Designing a nanobody against an HTH merR-type domain-containing protein

The target was an HTH merR-type domain-containing protein from Candidatus Woesebacteria bacterium.

Target sequence, possibly one domain of the protein: MAEEKPVRKKKKIKLEDLPDLLTVREVADLLRVSPLTIKRWGKRGKLPAIRINSRGDRRYKKEAVLWLLGIQSNQE

Starting nanobody, numbered sequentially along the chain: QVQLQESGGGLVQPGGSLRLSCAASGSAYRYISAGWYRQDPGKGRELVALITSRDLEIYAGSVKGRFTISRDNAKNTVYLEMSSLKPEDTAVYYCNAAFRFIGGRIKGFWGQGTQVTVSS

Backbone model:
């Protein structure tokens, strides 16, 4: 399996098009990291996951994801 | 100890253009992200545009297509090119930037704000 190559292209998105809760895949695409990294961050408390059903599907709050991009959560 | 200095605000007529700049002092820091927020009197602060070191650009829907964010890494400066300005764009615009420091900590900083007024 080929490793996912770094995305070189600019990615332009509207903030309103992001759901309030993102899937692992959506977060991985947004942050340009692997889904494995996202799950590892969840285990270590760096990016907490919300479990939304009995199967344990993970969701991530938009605000927490934006915090990892460096947007100011610590200055609230 | 990063300071962010905004410039480029002012009064402009509807349909006009402005370019905001936000210069960070310091050369030892690793850039993570930078962007612009704006605040109307009596309202909360909202994201206008953000650019990351991984070339992600996020825009508020109300400004996408009219505003363009960019960064000059050599100057540690982020720009917001605003065009087709409308009275509803009137606000205080704040620069926000996050940096990784020696030791691995990520810290965010805000500028003091610059007024943009779009009025006849």
């Amino acid at each position: 399996m080929a490793e996912e190559k770094p995305v070189r292209k600019k990615k332009k998105i509207k903030l309103e098009d992001l759901p309030d809760l993102l899937t692992v895949r959506e977060v991985a695409d947004l942050l340009r990291v692997s889904p494995l990294t996202i799950k590892r961050w969840g285990k270590r408390g760096k990016l907490p996951a919300i479990r939304i059903n009995s199967r344990g599907d993970r969701r991530y709050k938009k605000e927490a994801v934006l915090w990892l991009l460096g947007i100011q959560s610590n200055q609230e | 100890q990063v300071q962010l200095q905004e410039s480029g605000g002012g009064l402009v007529q509807p349909g006009g253009s402005l370019r905001l700049s936000c210069a960070a002092s310091g050369s030892a820091y690793r850039y993570i992200s930078a962007g612009w927020y704006r605040q109307d009197p009596g309202k909360g602060r909202e994201l206008v545009a953000l650019i990351t070191s991984r070339d992600l650009e996020i825009y508020a829907g109300s400004v996408k297509g009219r505003f363009t964010i960019s960064r000059d890494n050599a100057k540690n400066t982020v720009y917001l090119e605003m065009s087709s300005l409308k009275p509803e764009d009137t606000a205080v615009y704040y620069c926000n930037a996050a940096f990784r420091f020696i030791g691995g900590r990520i810290k965010g900083f805000w500028g003091q704000g610059t007024q943009v007024t779009v009025s006849s």

Every structure and outcome described here comes from a computed prediction, and none was measured.

The first variant made the change N96Q at the base of the binder's CDR3. The starting design could not be placed reliably on the target, so Asn96 had no assignable contacts. The predicted effect was neutral, and the starting design remained the parent, the design on which new changes were made. Placement was still uncertain with the longer amide.

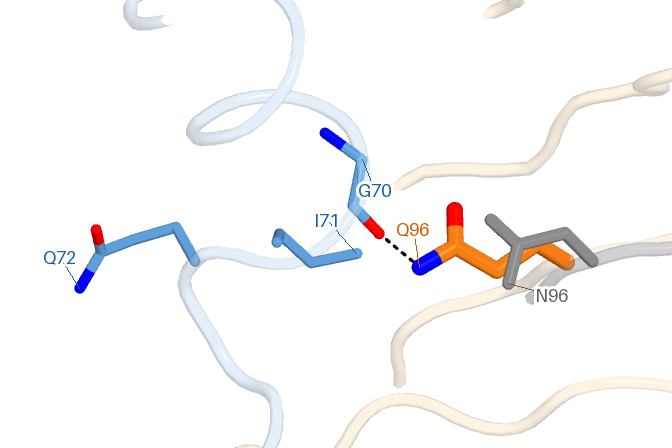
N96Q near target Gly70, Ile71 and Gln72, with the old side chain in gray, the new one in orange and target residues in blue. Each close-up shows one of several predicted models, with close polar atoms joined by dashes; the text goes by what most predictions agree on, which may be fewer bonds.

S33Q enlarged a CDR1 serine whose contacts were likewise unknown. The calculation disfavored it. With no dependable model of either complex, the cause was unclear.

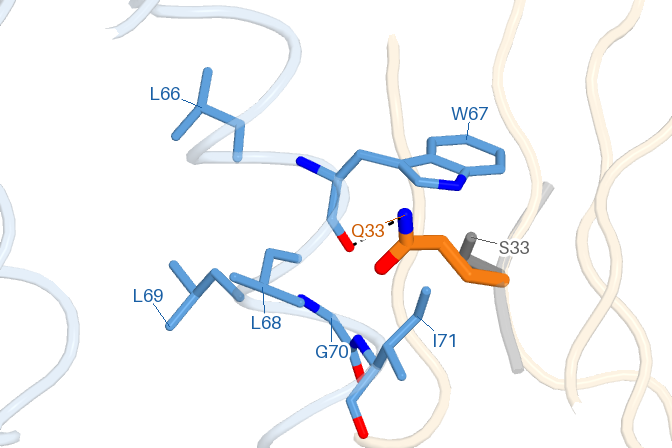
S33Q near target Leu66 through Ile71, with the old binder laid onto the new pose.

In CDR3, R100L replaced an arginine, also without assignable partners, with leucine. This was predicted to boost binding greatly, and the variant became the parent. The binder now took a defined position, with Leu100 grazing target Val33, Thr37 and Trp41. Such light contact suggests that removing a positive charge near a very basic target may have mattered as much as adding a hydrophobic group.

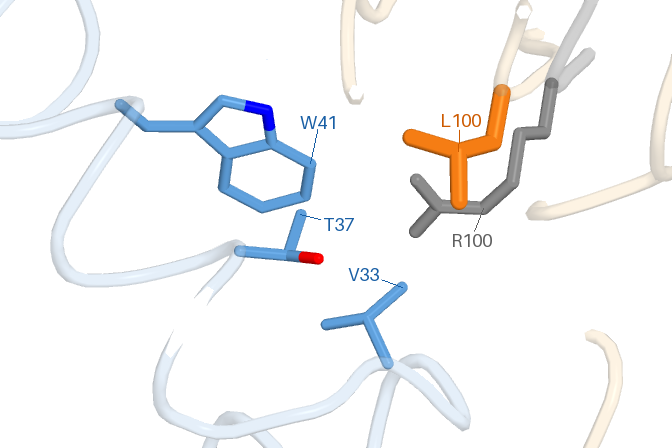
R100L with target Val33, Thr37 and Trp41, the old binder overlaid on the new pose.

I106L altered a CDR3 isoleucine that rested against target Trp41 and Leu68. The predicted effect was negative. Leu106 kept both partners and reached target Gln72, adding a backbone hydrogen bond. Contacts were gained along CDR2, but binder Ile32 lost target Leu31 and binder Thr52 lost target Leu30, so the different branching may have disturbed the wider fit.

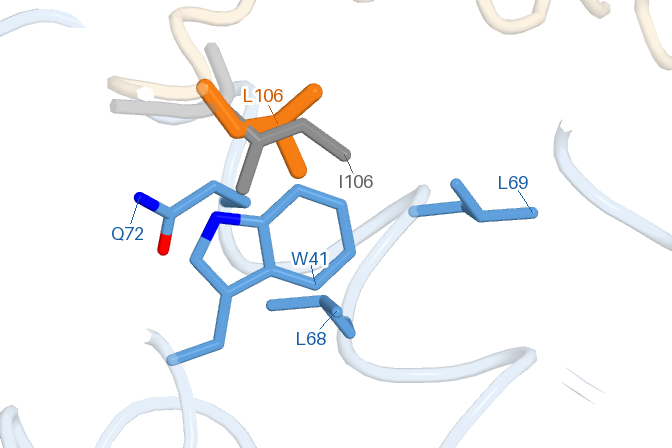
I106L among target Trp41, Leu68, Leu69 and Gln72.

G104L added a side chain to a CDR3 glycine whose backbone hydrogen-bonded to target Trp41. It was predicted to be tolerated, with no gain, and the parent stayed. The backbone now also bonded to target Arg44, but the leucine side chain apparently found nothing useful to cover.

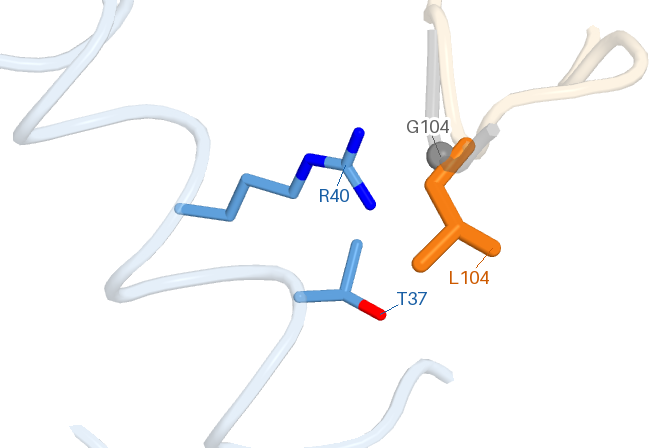
G104L beside target Thr37 and Arg40.

A28I enlarged a CDR1 alanine that had no consistent target contact. It was predicted to diminish binding. Ile28 found no partner either, while binder Arg30 and Asn96 lost hydrogen bonds to the backbones of target Arg32 and Gly70, respectively, suggesting an indirect effect through loop shape.

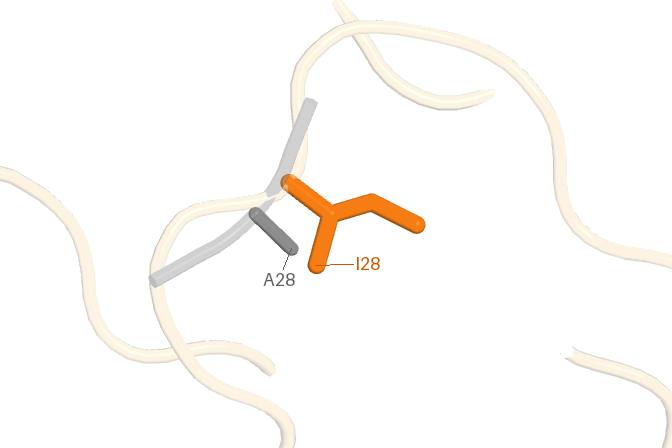
A28I, with no target residue close enough to draw.

L100P put proline in place of the binder leucine that brushed target Val33, Thr37 and Trp41. The variant was disfavored by the calculation. Pro100 made no lasting contact, and the binder shifted, gaining some interactions but losing hydrogen bonds to target Leu30 and Arg32. Proline's restricted backbone may have reshaped CDR3.

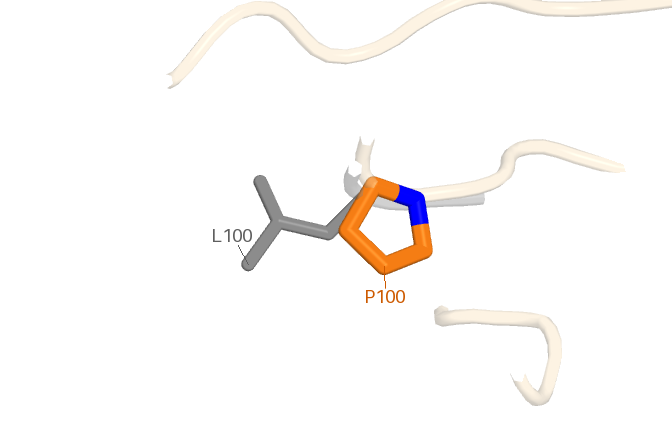
L100P, with the old binder laid onto the new pose and no target residue near enough to show.

In CDR2, D55T replaced an aspartate that only skimmed target Lys11. The predicted effect was strongly negative. Thr55 lightly met target Lys10, Lys11 and Arg32, while binder Thr52 and Arg54 lost their bonds to the backbones of target Leu30 and Asp29. The negative charge probably helped position the loop in these basic surroundings.

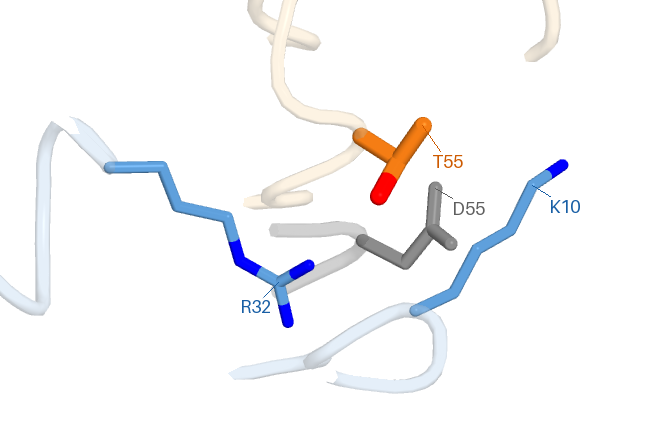
D55T near target Lys10 and Arg32.

G104D introduced an acid at binder Gly104, whose contact was a backbone hydrogen bond to target Trp41. The change was predicted to be advantageous and joined R100L in the parent. Asp104 kept that bond, lay against target Thr37 and Arg40, hydrogen-bonded to the threonine and formed a salt bridge with the arginine. Since leucine here had brought no gain, these polar partnerships were the likely benefit.

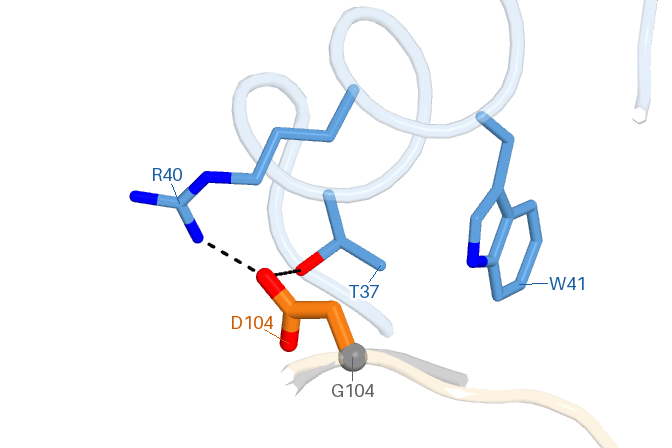
G104D with target Thr37, Arg40 and Trp41.

I106P exchanged the binder isoleucine lying against target Trp41 and Leu68 for proline. It was predicted to be severely damaging. Pro106 retained only Trp41, and binder Leu100 lost its own contact with that tryptophan. Proline seemed to fit this hydrophobic patch poorly.

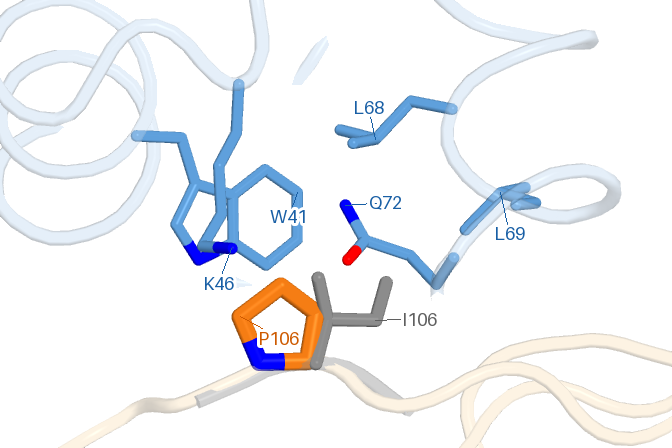
I106P near target Trp41, Lys46, Leu68 and Leu69.

T52V swapped a hydroxyl for a methyl at a CDR2 threonine that hydrogen-bonded to the backbone of target Leu30. The calculation showed no real preference, so the change was not kept. Val52 leaned on target Leu31, and binder Asp55 gained a backbone bond with target Lys11 and a salt bridge with Arg32. These may have offset the hydrogen bonds lost at binder positions 52 to 54.

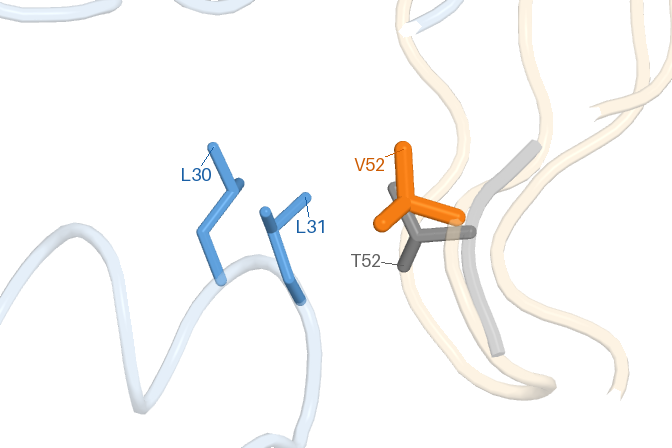
T52V beside target Leu30 and Leu31.

S53L replaced the neighboring binder serine, which hydrogen-bonded to the backbone of target Leu31. Binding was predicted to diminish sharply. Leu53 lost that bond and lay against target Arg32, while other binder residues lost contacts with target Ile13, Asp29 and Leu31. Either the added bulk or the missing hydroxyl could have been responsible.

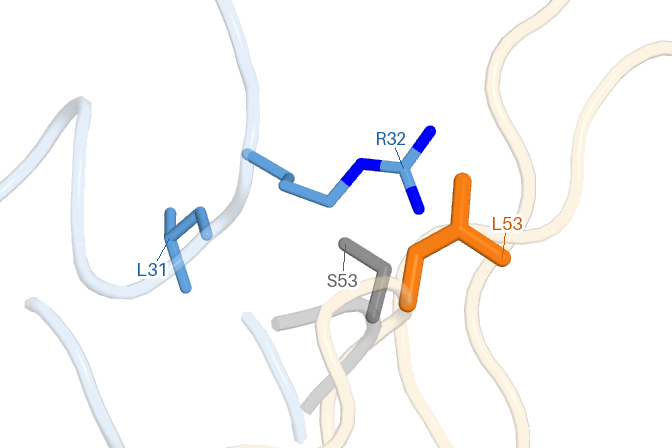
S53L with target Leu31 and Arg32.

S33Y placed an aromatic ring at binder Ser33, which in this parent sat against target Leu69. The calculation heavily disfavored it. The binder could no longer be positioned reliably. Together with S33Q, this suggested little room for a large side chain.

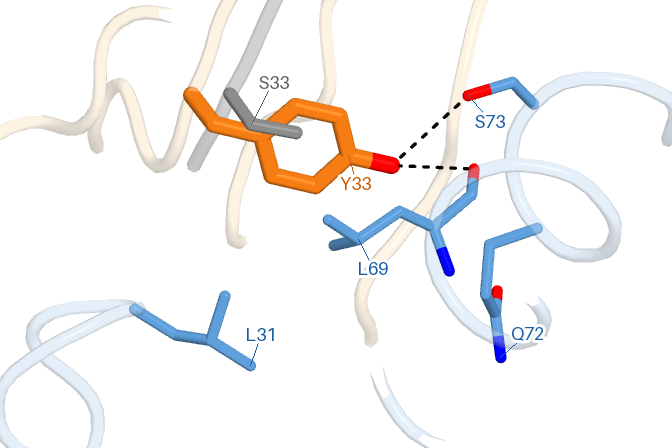
S33Y near target Leu31, Leu69, Gln72 and Ser73.

Y59E changed a CDR2 tyrosine whose backbone paired with those of target Ile13 and Leu15. The predicted effect was negligible, leaving the parent in place. Glu59 preserved the pairing, touched target Lys14 and formed a salt bridge with Lys12, while binder Lys64 lost contact with target Ile13 and Lys14. The backbone bonds probably mattered more than the side chain.

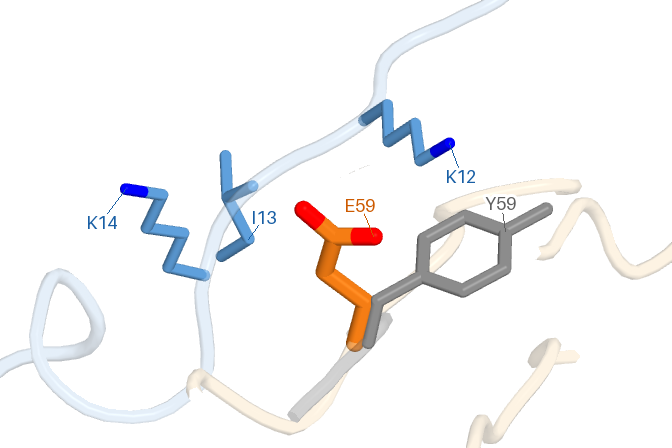
Y59E alongside target Lys12, Ile13 and Lys14.

R54S shortened a CDR2 arginine that lay against target Asp29 and Arg32, bonded to the Asp29 backbone and held its charge close to target Arg8 and Arg32. The predicted effect was positive, and the change was carried forward with R100L and G104D. Ser54 still touched Arg32 and hydrogen-bonded to the backbone of target Leu30. Relief of charge repulsion was a plausible explanation.

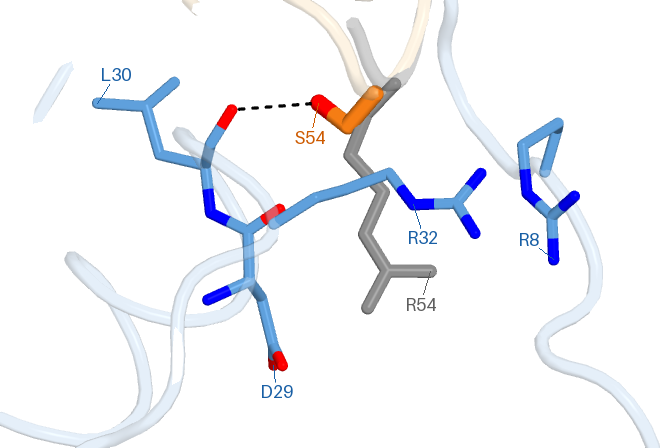
R54S among target Arg8, Asp29, Leu30 and Arg32.

I106P was then tried on this new parent, where binder Ile106 still met target Trp41 and Leu68. It was predicted to be damaging. This time proline kept both partners and CDR1 gained contacts, but binder Asp104 lost a backbone hydrogen bond to target Arg44. Losing Leu68 therefore could not explain both proline results; a constrained CDR3 backbone might.

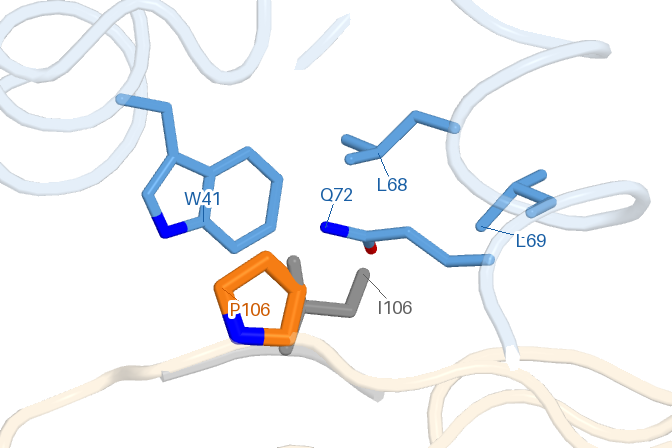
I106P with target Trp41, Leu68, Leu69 and Gln72.

S53A removed the hydroxyl through which binder Ser53 bonded to the backbone of target Leu31. The change was predicted to be tolerated, without benefit, and was not adopted. Ala53 touched target Arg32 and lacked the bond, just as Leu53 had, which pointed to bulk as leucine's likely problem.

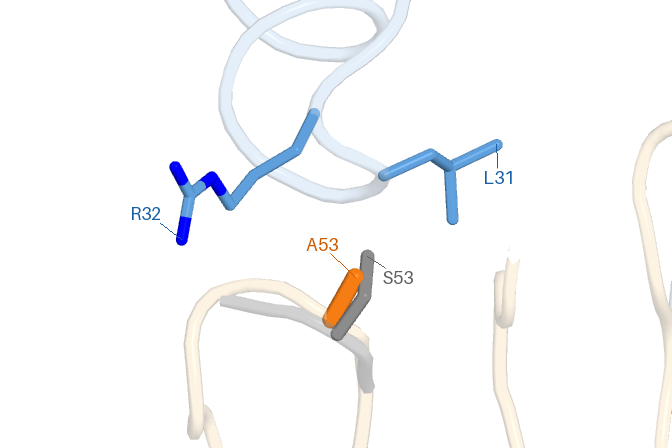
S53A beside target Leu31 and Arg32.

T52V was repeated, with binder Thr52 now both touching target Leu30 and bonding to its backbone. The predicted effect was again neutral, and the parent stood. Val52 nestled against target Leu30 and Leu31, apparently trading a hydrogen bond for hydrophobic contact of similar worth.

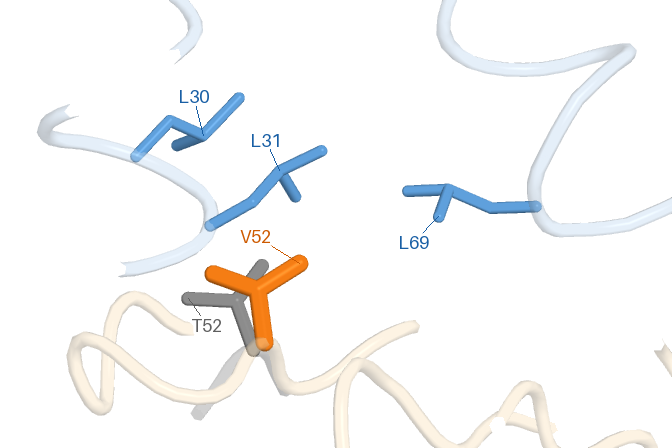
T52V near target Leu30, Leu31 and Leu69.

The best design overall carried R100L, G104D and R54S. The calculation favored it strongly over the start, and its interface was predicted with confidence.

Final sequence: QVQLQESGGGLVQPGGSLRLSCAASGSAYRYISAGWYRQDPGKGRELVALITSSDLEIYAGSVKGRFTISRDNAKNTVYLEMSSLKPEDTAVYYCNAAFLFIGDRIKGFWGQGTQVTVSS

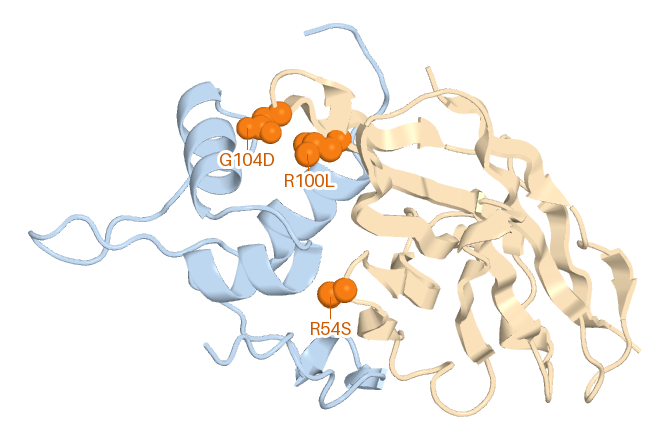
The final complex, with the target in pale blue, the binder in pale orange and the side chains that differ from the start as orange spheres.

Against this basic target, the predictions favored replacing the binder's arginines at 54 and 100 with serine and leucine, keeping the acid at 55, and adding one at 104 to meet target Thr37 and Arg40. In CDR3 they preferred hydrophobic Leu100 and Ile106 against target Trp41, with the isoleucine also reaching Leu68.

CDR2 carried much of the remaining modelled interface. Small polar residues at binder positions 52 to 54 bonded to the backbone of target Leu30 and Leu31, although valine at 52 or alanine at 53 served about equally. Binder Glu57 and Tyr59 paired through their backbones with target Lys11, Ile13 and Leu15, while binder Leu56 and Ile58 covered nearby hydrophobic side chains. The predictions argued against bulk at binder positions 28, 33 and 53, against proline at 100 or 106, and even against exchanging Ile106 for leucine.